# Designing a minibinder against an initiator Rep protein domain-containing protein

The target was an initiator Rep protein domain-containing protein, possibly a single domain of it: MLQSPSSKLYQPKILQLHIINNAVYINNVKVVSEHSRMRLKIFHILLDQFLQDFKNGLPPEKYKFFDINQLAELLGIDSTTQNLEQKVRRPLNKMQQTIRESLSNELGIECNDVIESIGWPGYTGRDYGYRLNPFILSLSVAKPECTPCLSI

The starting binder was: NEEDEEFEQAARENARALFEMYRQYDVPVTEEVIRRYVEYFGRRYGVPEEIYERQFRIYKRILQ

Modelled complex:
């Protein structure tokens, strides 16, 4: 007798992430356009760290989170003269939303934590750290998927 | 039964997807790697121990 959530709730699907022609794909769905320059820059910062942590053998729970000050520094955005909420957090949150909606609409997959965020109880006013989710992502070397096979 | 088959098939698909990343980057998959992943996954998503022990056995079976 199932007294807890179904076994499907205990097994989030592991998603295949790959980069093709500077666009980000998850399970053959384009989730970040090659024309979305700021979102791509942010995504690549997260991806580079994910790969570094993976190659360094870190356990998944230890993969690094970035706050928006750290992201701004890597993006070359001067936090003393620019609004990080508008320049960093808003594009990041929009990217999270776009990924969630793309997976839901195209694949019927309900997933809101491809880019996961955790709240820090208010140290310096920084609320959240961000990373690519190491529990649900499998990175593939860039290879073309057979999109014409899906056109039927 | 049918729910058990769906559970095992989902676990096999996840294991293969996960192991493909390890293979592509030439990182060995060991039994310890599988156990750490399954246990931390379980803690992250509130998976009962009997469920992630079953996942562990399925992942280990795929590991060859």
């Amino acid at each position: 007798m199932l007294q807890s959530p179904s076994s499907k709730l205990y097994q989030p699907k592991i998603l295949q992430l790959h980069i093709i022609n500077n666009a980000v794909y998850i399970n053959n769905v384009k989730v970040v356009s090659e024309h979305s320059r700021m979102r791509l820059k942010i995504f690549h910062i997260l991806l580079d760290q994910f790969l570094q942590d993976f190659k360094n053998g870190l356990p998944p729970e230890k993969y690094k989170f970035f706050d928006i000050n750290q992201l701004a520094e890597l993006l070359g955005i001067d936090s003393t003269t620019q609004n990080l909420e508008q320049k960093v957090r808003r594009p990041l949150n929009k990217m999270q939303q776009t990924i969630r909606e793309s997976l839901s609409n195209e694949l019927g997959i309900e997933c809101n934590d491809v880019i996961e965020s955790i709240g820090w109880p208010g140290y310096t006013g920084r609320d959240y750290g961000y990373r690519l989710n190491p529990f649900i992502l499998s990175l593939s070397v860039a290879k073309p998927e057979c999109t014409p096979c899906l056109s039927i | 039964n049918e729910e058990d088959e769906e559970f095992e098939q989902a676990a096999r698909e996840n294991a293969r997807a996960l192991f493909e990343m390890y293979r592509q980057y030439d990182v060995p998959v060991t039994e310890e790697v599988i156990r750490r992943y399954v246990e931390y996954f379980g803690r992250r998503y509130g998976v009962p121990e009997e469920i992630y022990e079953r996942q562990f056995r399925i992942y280990k079976r795929i590991l060859q």

Every structure and binding outcome below came from prediction, and none was measured.

## 1. M21Y

Were the binder to take on M21Y, the predicted result would be a large loss of binding. In the starting design, the first template, M21 on helix 1 lay against target F50, F54, S138 and L139. The variant could not be placed reliably, perhaps because a rigid, bulky ring suited this largely hydrophobic patch less well than flexible methionine.

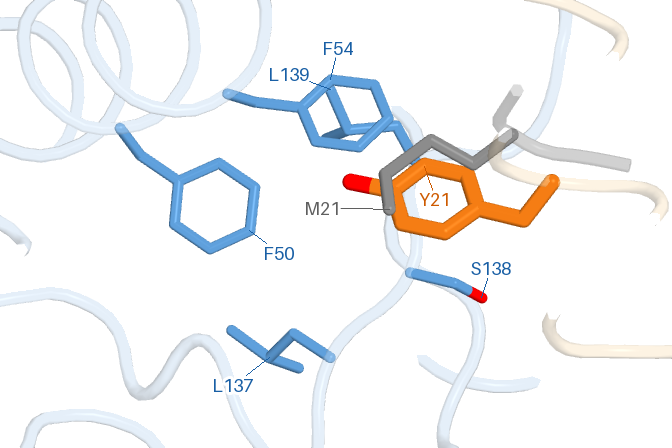
M21Y near target F50, F54, S138 and L139, with the old side chain gray, the new one orange and target residues blue. Dashes in these pictures mark polar contacts in a single prediction; the text goes by what most predictions agree on, which may be fewer bonds.

## 2. Y22D

With Y22D, binding was expected to fall far below the template's. Binder Y22, also on helix 1, had rested against target F54, and aspartate left no dependable complex. A short, charged side chain was probably a poor partner for that ring.

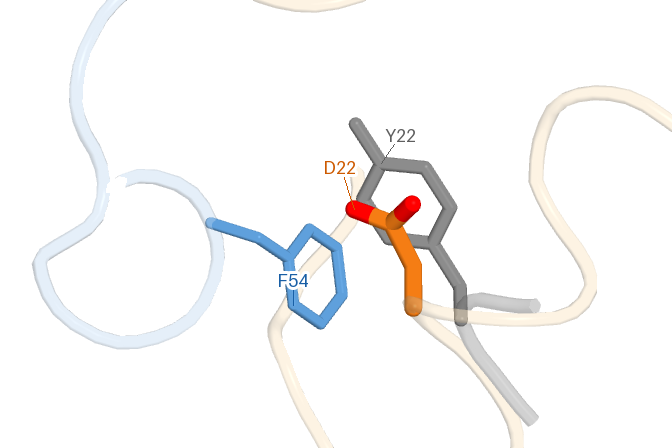
Y22D beside target F54.

## 3. E6P

For E6P, the computed call was no real difference. Binder E6, early in helix 1, had only grazed target K8, and proline found no lasting partner. Binder F7 lost its contact with target S7, apparently at little cost. The template stayed.

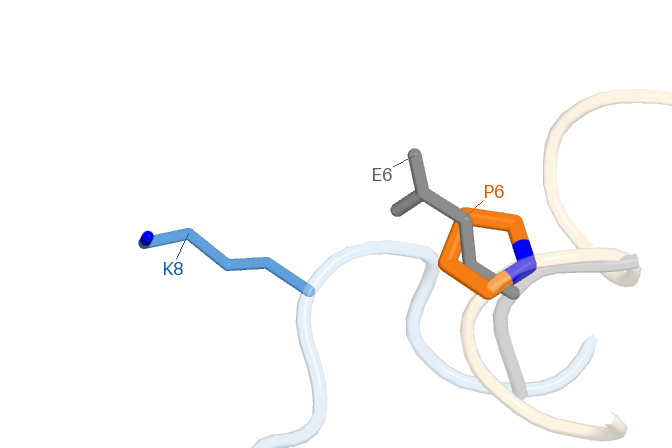
E6P beside target K8.

## 4. A17V+P48V+Q55S

Predicted binding with A17V+P48V+Q55S held, and the swaps were not kept. On helix 1, binder residue 17 traded target I14 for Q16 while keeping its backbone hydrogen bond to target S138. Binder loop residue 48 let go of target Y10. On helix 3, S55 hydrogen-bonded to target Q11, against which the glutamine had packed.

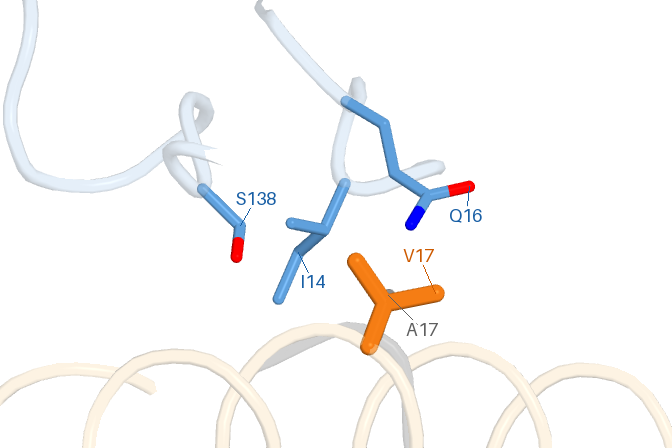
A17V among target I14, Q16 and S138.

## 5. F7I+Q24E

Per the model, F7I+Q24E probably left recognition intact, so the template stood. Both swaps lay on helix 1. Isoleucine gave up the phenylalanine's contacts with target S7 and Q11. Glutamate lost target S140 but still touched target V141 and hydrogen-bonded to its backbone.

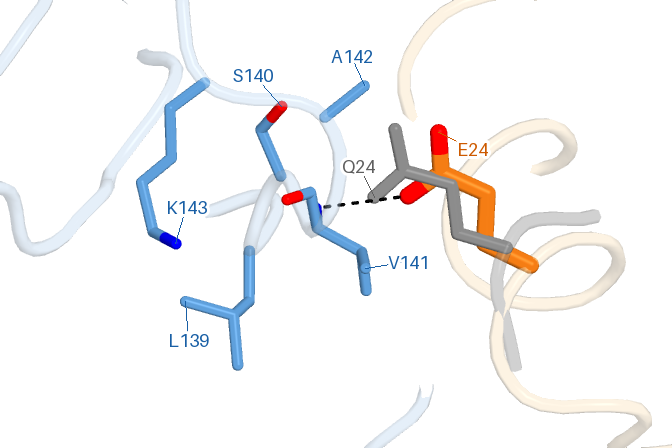
Q24E near target S140, V141 and K143.

## 6. F7I+Q24E+I51L

Were the binder to take on F7I+Q24E+I51L, little change in binding would be predicted. The binder shifted, bringing its I7 against target L9 and its E24 into a salt bridge with target K143. On helix 3, residue 51 brushed target S6 instead of Y10. Binder N14 lost its hydrogen bonds to the backbone of target P12 and I14, so gains and losses may have cancelled. The swaps were dropped.

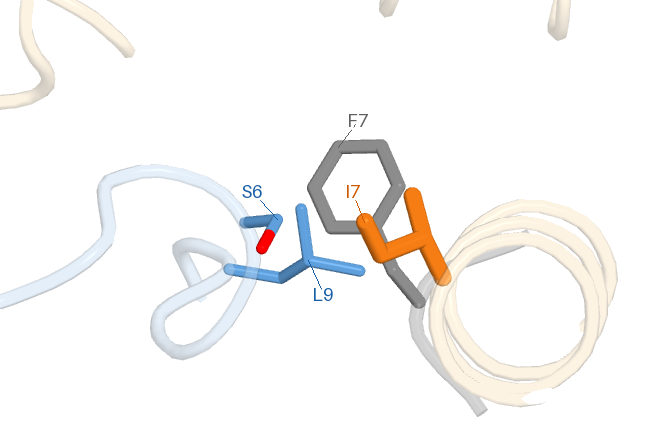
F7I near target S6 and L9, with the old binder laid onto the new pose.

## 7. E3R+V33I

With E3R+V33I, binding was expected to increase, and this design became the template. On helix 1, residue 3 merely skimmed the target, at S7 before and L9 after. On helix 2, V33 had lacked a stable partner, whereas the longer isoleucine reached target P59. Binder R36 and Y37 also gained packing against target E61 and P60, respectively. A closer fit of helix 2 was a plausible cause, although neither swap was tried alone.

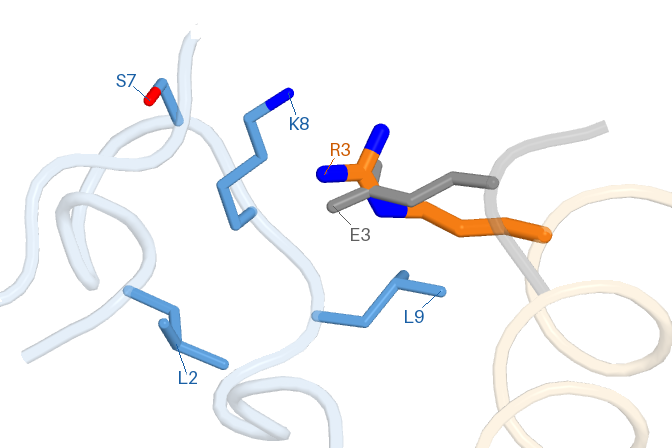
E3R near target L2, S7, K8 and L9.

## 8. A10P

For A10P, the computed call was about level with the new template, which stayed. On helix 1, proline pressed against target Q11, which alanine had hardly reached. Binder L18 gained target I14, but binder R44 lost a salt bridge to target E116, among other changes that may have balanced out.

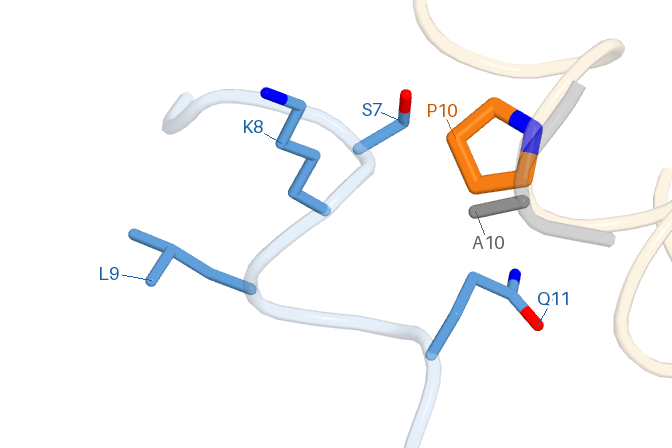
A10P near target L9 and Q11.

## 9. Y22F

Modelled binding with Y22F held, and the swap was not kept. Phenylalanine met target F54 just as tyrosine had. Read alongside Y22D, this suggested that the ring mattered and the hydroxyl was dispensable.

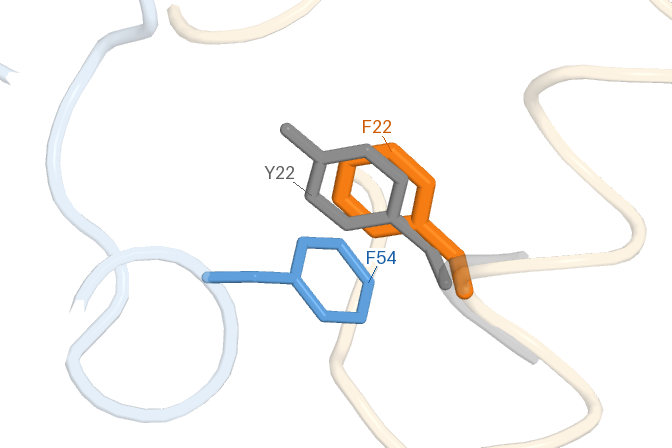
Y22F beside target F54.

## 10. M21Y+Y37L

Per the model, M21Y+Y37L impaired recognition. Binder Y21 kept target F54, S138 and L139 and hydrogen-bonded to the L139 backbone, but lost target F50. On helix 2, L37 retained the tyrosine's partners, target P60 and F135. The binder shifted, and its N14 and A17 came away from target I14. Either swap could have contributed.

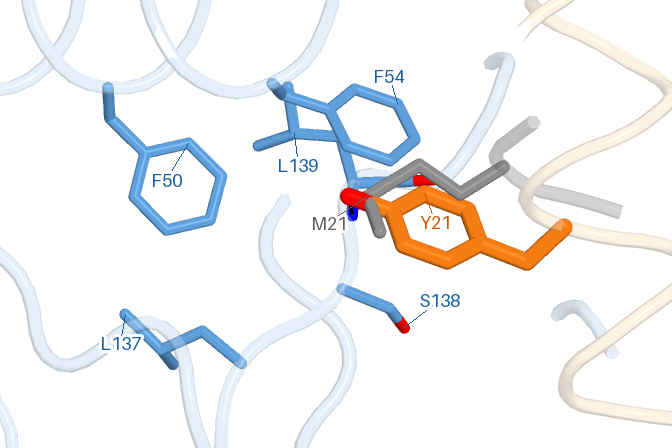
M21Y among target F50, F54, S138 and L139.

## 11. M21Y+Y25V

Were the binder to take on M21Y+Y25V, a severe loss of binding would be predicted. Binder Y25, late in helix 1, had covered target L51, F54, K55, L139 and V141, overlapping the patch under binder M21. No trustworthy arrangement emerged. Valine may have been too small for that surface, but M21Y alone had already been very damaging.

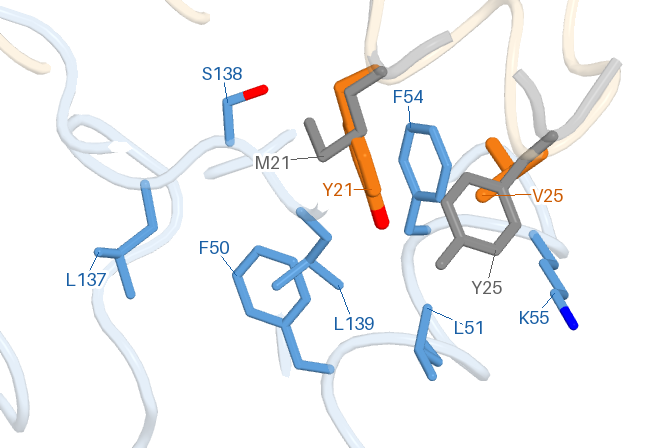
M21Y+Y25V near target F50, L51, F54, K55 and L139, with the variant laid onto the earlier design's pose.

## 12. Y37I

With Y37I, binding was expected to decrease relative to the template. Tyrosine had spanned target P60 and F135, whereas isoleucine only brushed target I14 and F135. Binder F41 picked up target I136, which apparently did not make up for the lost packing.

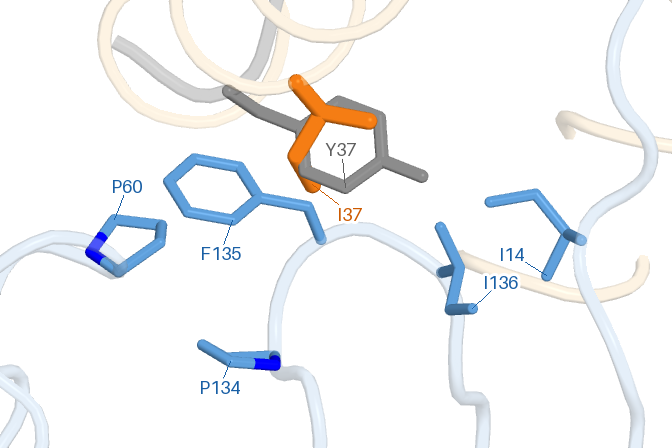
Y37I near target I14, P60 and F135.

## 13. Y37L

For Y37L, the computed call was worse. Leucine kept target P60 but lost target F135, while binder L18 gained target I14. Hydrophobicity alone seemed insufficient at position 37, since neither aliphatic side chain matched tyrosine.

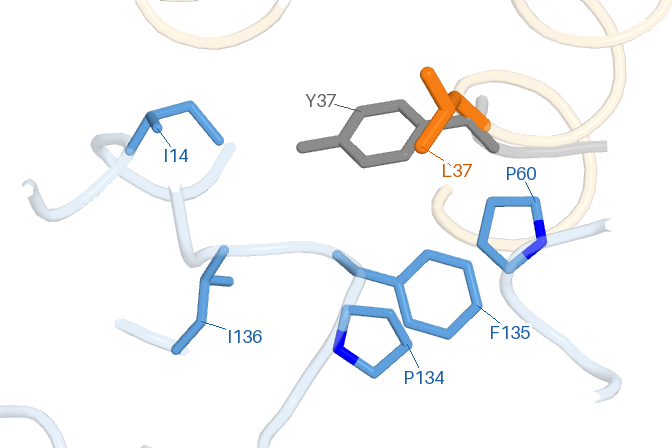
Y37L near target I14, P60 and F135.

## 14. M21N+Y40R+Y45I

Predicted binding with M21N+Y40R+Y45I worsened sharply, and no convincing complex was found. Polar asparagine replaced the methionine facing target F50 and F54. On helix 2, Y40 had leaned on target E61 and F135, and Y45 had hydrogen-bonded to target D113, which an isoleucine side chain cannot do. The loss could not be assigned to any one swap.

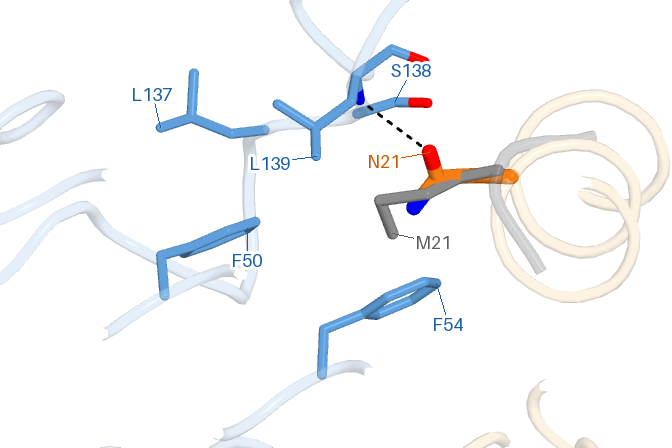
M21N among target F50, F54, S138 and L139.

## 15. A17S+Y37R

Per the model, A17S+Y37R weakened recognition. Serine kept the alanine's contacts and added a hydrogen bond to target Q16. Arginine still lay against target P60 and F135 and added hydrogen bonds to the backbone of target P134 and F135. These contacts did not explain the loss, though stripping water from polar groups may have been costly.

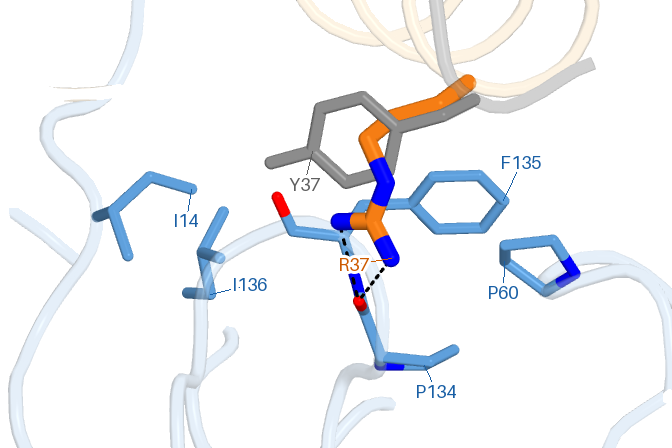
Y37R near target P60, P134 and F135.

## 16. A17I

Were the binder to take on A17I, the predicted result would be improved binding. Isoleucine touched both target I14 and Q16 and kept the backbone hydrogen bond to target S138. Alanine had packed against only the first, and valine in design 4 only the second, so covering both with a nonpolar side chain probably helped. This design became the template, even though binder R44 now approached the like-charged target R131.

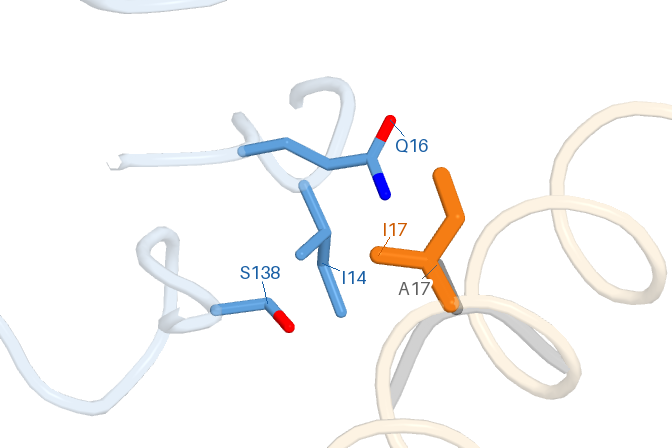
A17I among target I14, Q16 and S138.

## 17. E6A+E50S+Q55L

With E6A+E50S+Q55L, binding was expected to increase, and the swaps were kept. Binder A6 settled against target Y10, where glutamate had made no lasting contact. On helix 3, residue 50 remained without a steady partner, and residue 55 lost its hydrogen bond to target Q11. The binder shifted: its L18 met target I14, its Y25 left target L139, and its E32 replaced I33 and R36 against target P59, close to the like-charged target E61. These mixed changes singled out no swap as the cause.

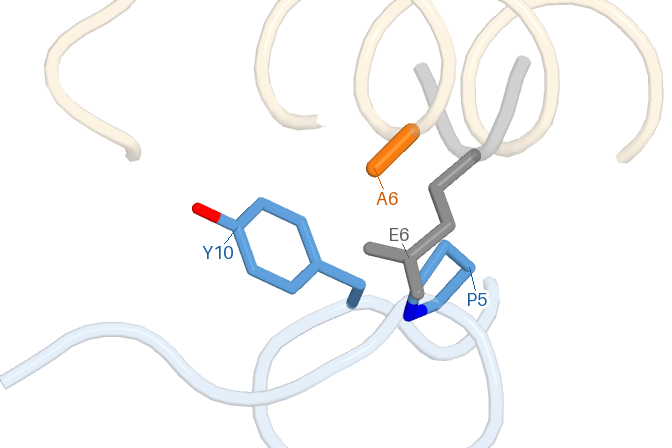
E6A near target P5 and Y10, with the old binder laid onto the new pose.

## What the target wanted

The best design was design 17, which carried E3R+E6A+A17I+V33I+E50S+Q55L. It had a confidently modelled interface and was predicted to bind far better than the start.

Its sequence was: NERDEAFEQAARENARILFEMYRQYDVPVTEEIIRRYVEYFGRRYGVPESIYERLFRIYKRILQ

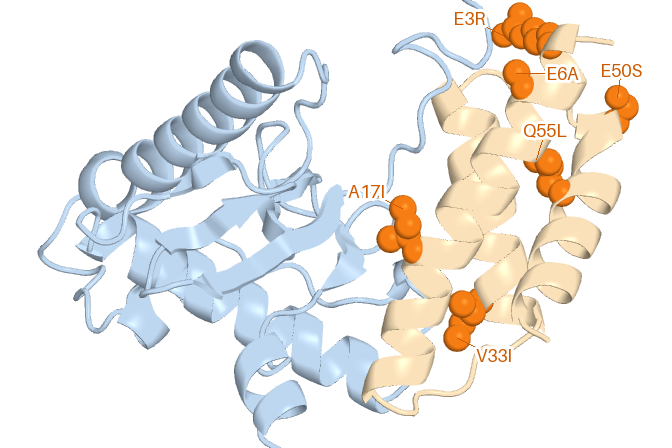
The final complex, with the target pale blue, the binder pale orange and side chains that differ from the start as orange spheres.

On binder helix 1, the predictions favored nonpolar cover around target F54: flexible methionine at 21 and an aromatic ring at 22, with Y25 alongside, though that residue was never swapped alone. They also favored isoleucine at 17 across target I14 and Q16, next to the hydrogen bond from binder N14 to the target backbone.

On helix 2, they favored tyrosine at 37 against target P60 and F135, and possibly isoleucine at 33. Binder Y40 against target F135 and I136, and salt bridges from binder R36 and R44 to target E61 and D113, completed that face without being tested individually.

Binder positions 6, 7, 10 and 24 and the sampled sites on helix 3 tolerated change. The predictions argued against tyrosine at 21, aspartate at 22, and leucine or isoleucine at 37, and less certainly against asparagine at 21 or arginine at 37. At these central sites, they favored well-fitted nonpolar packing over extra hydrogen bonds.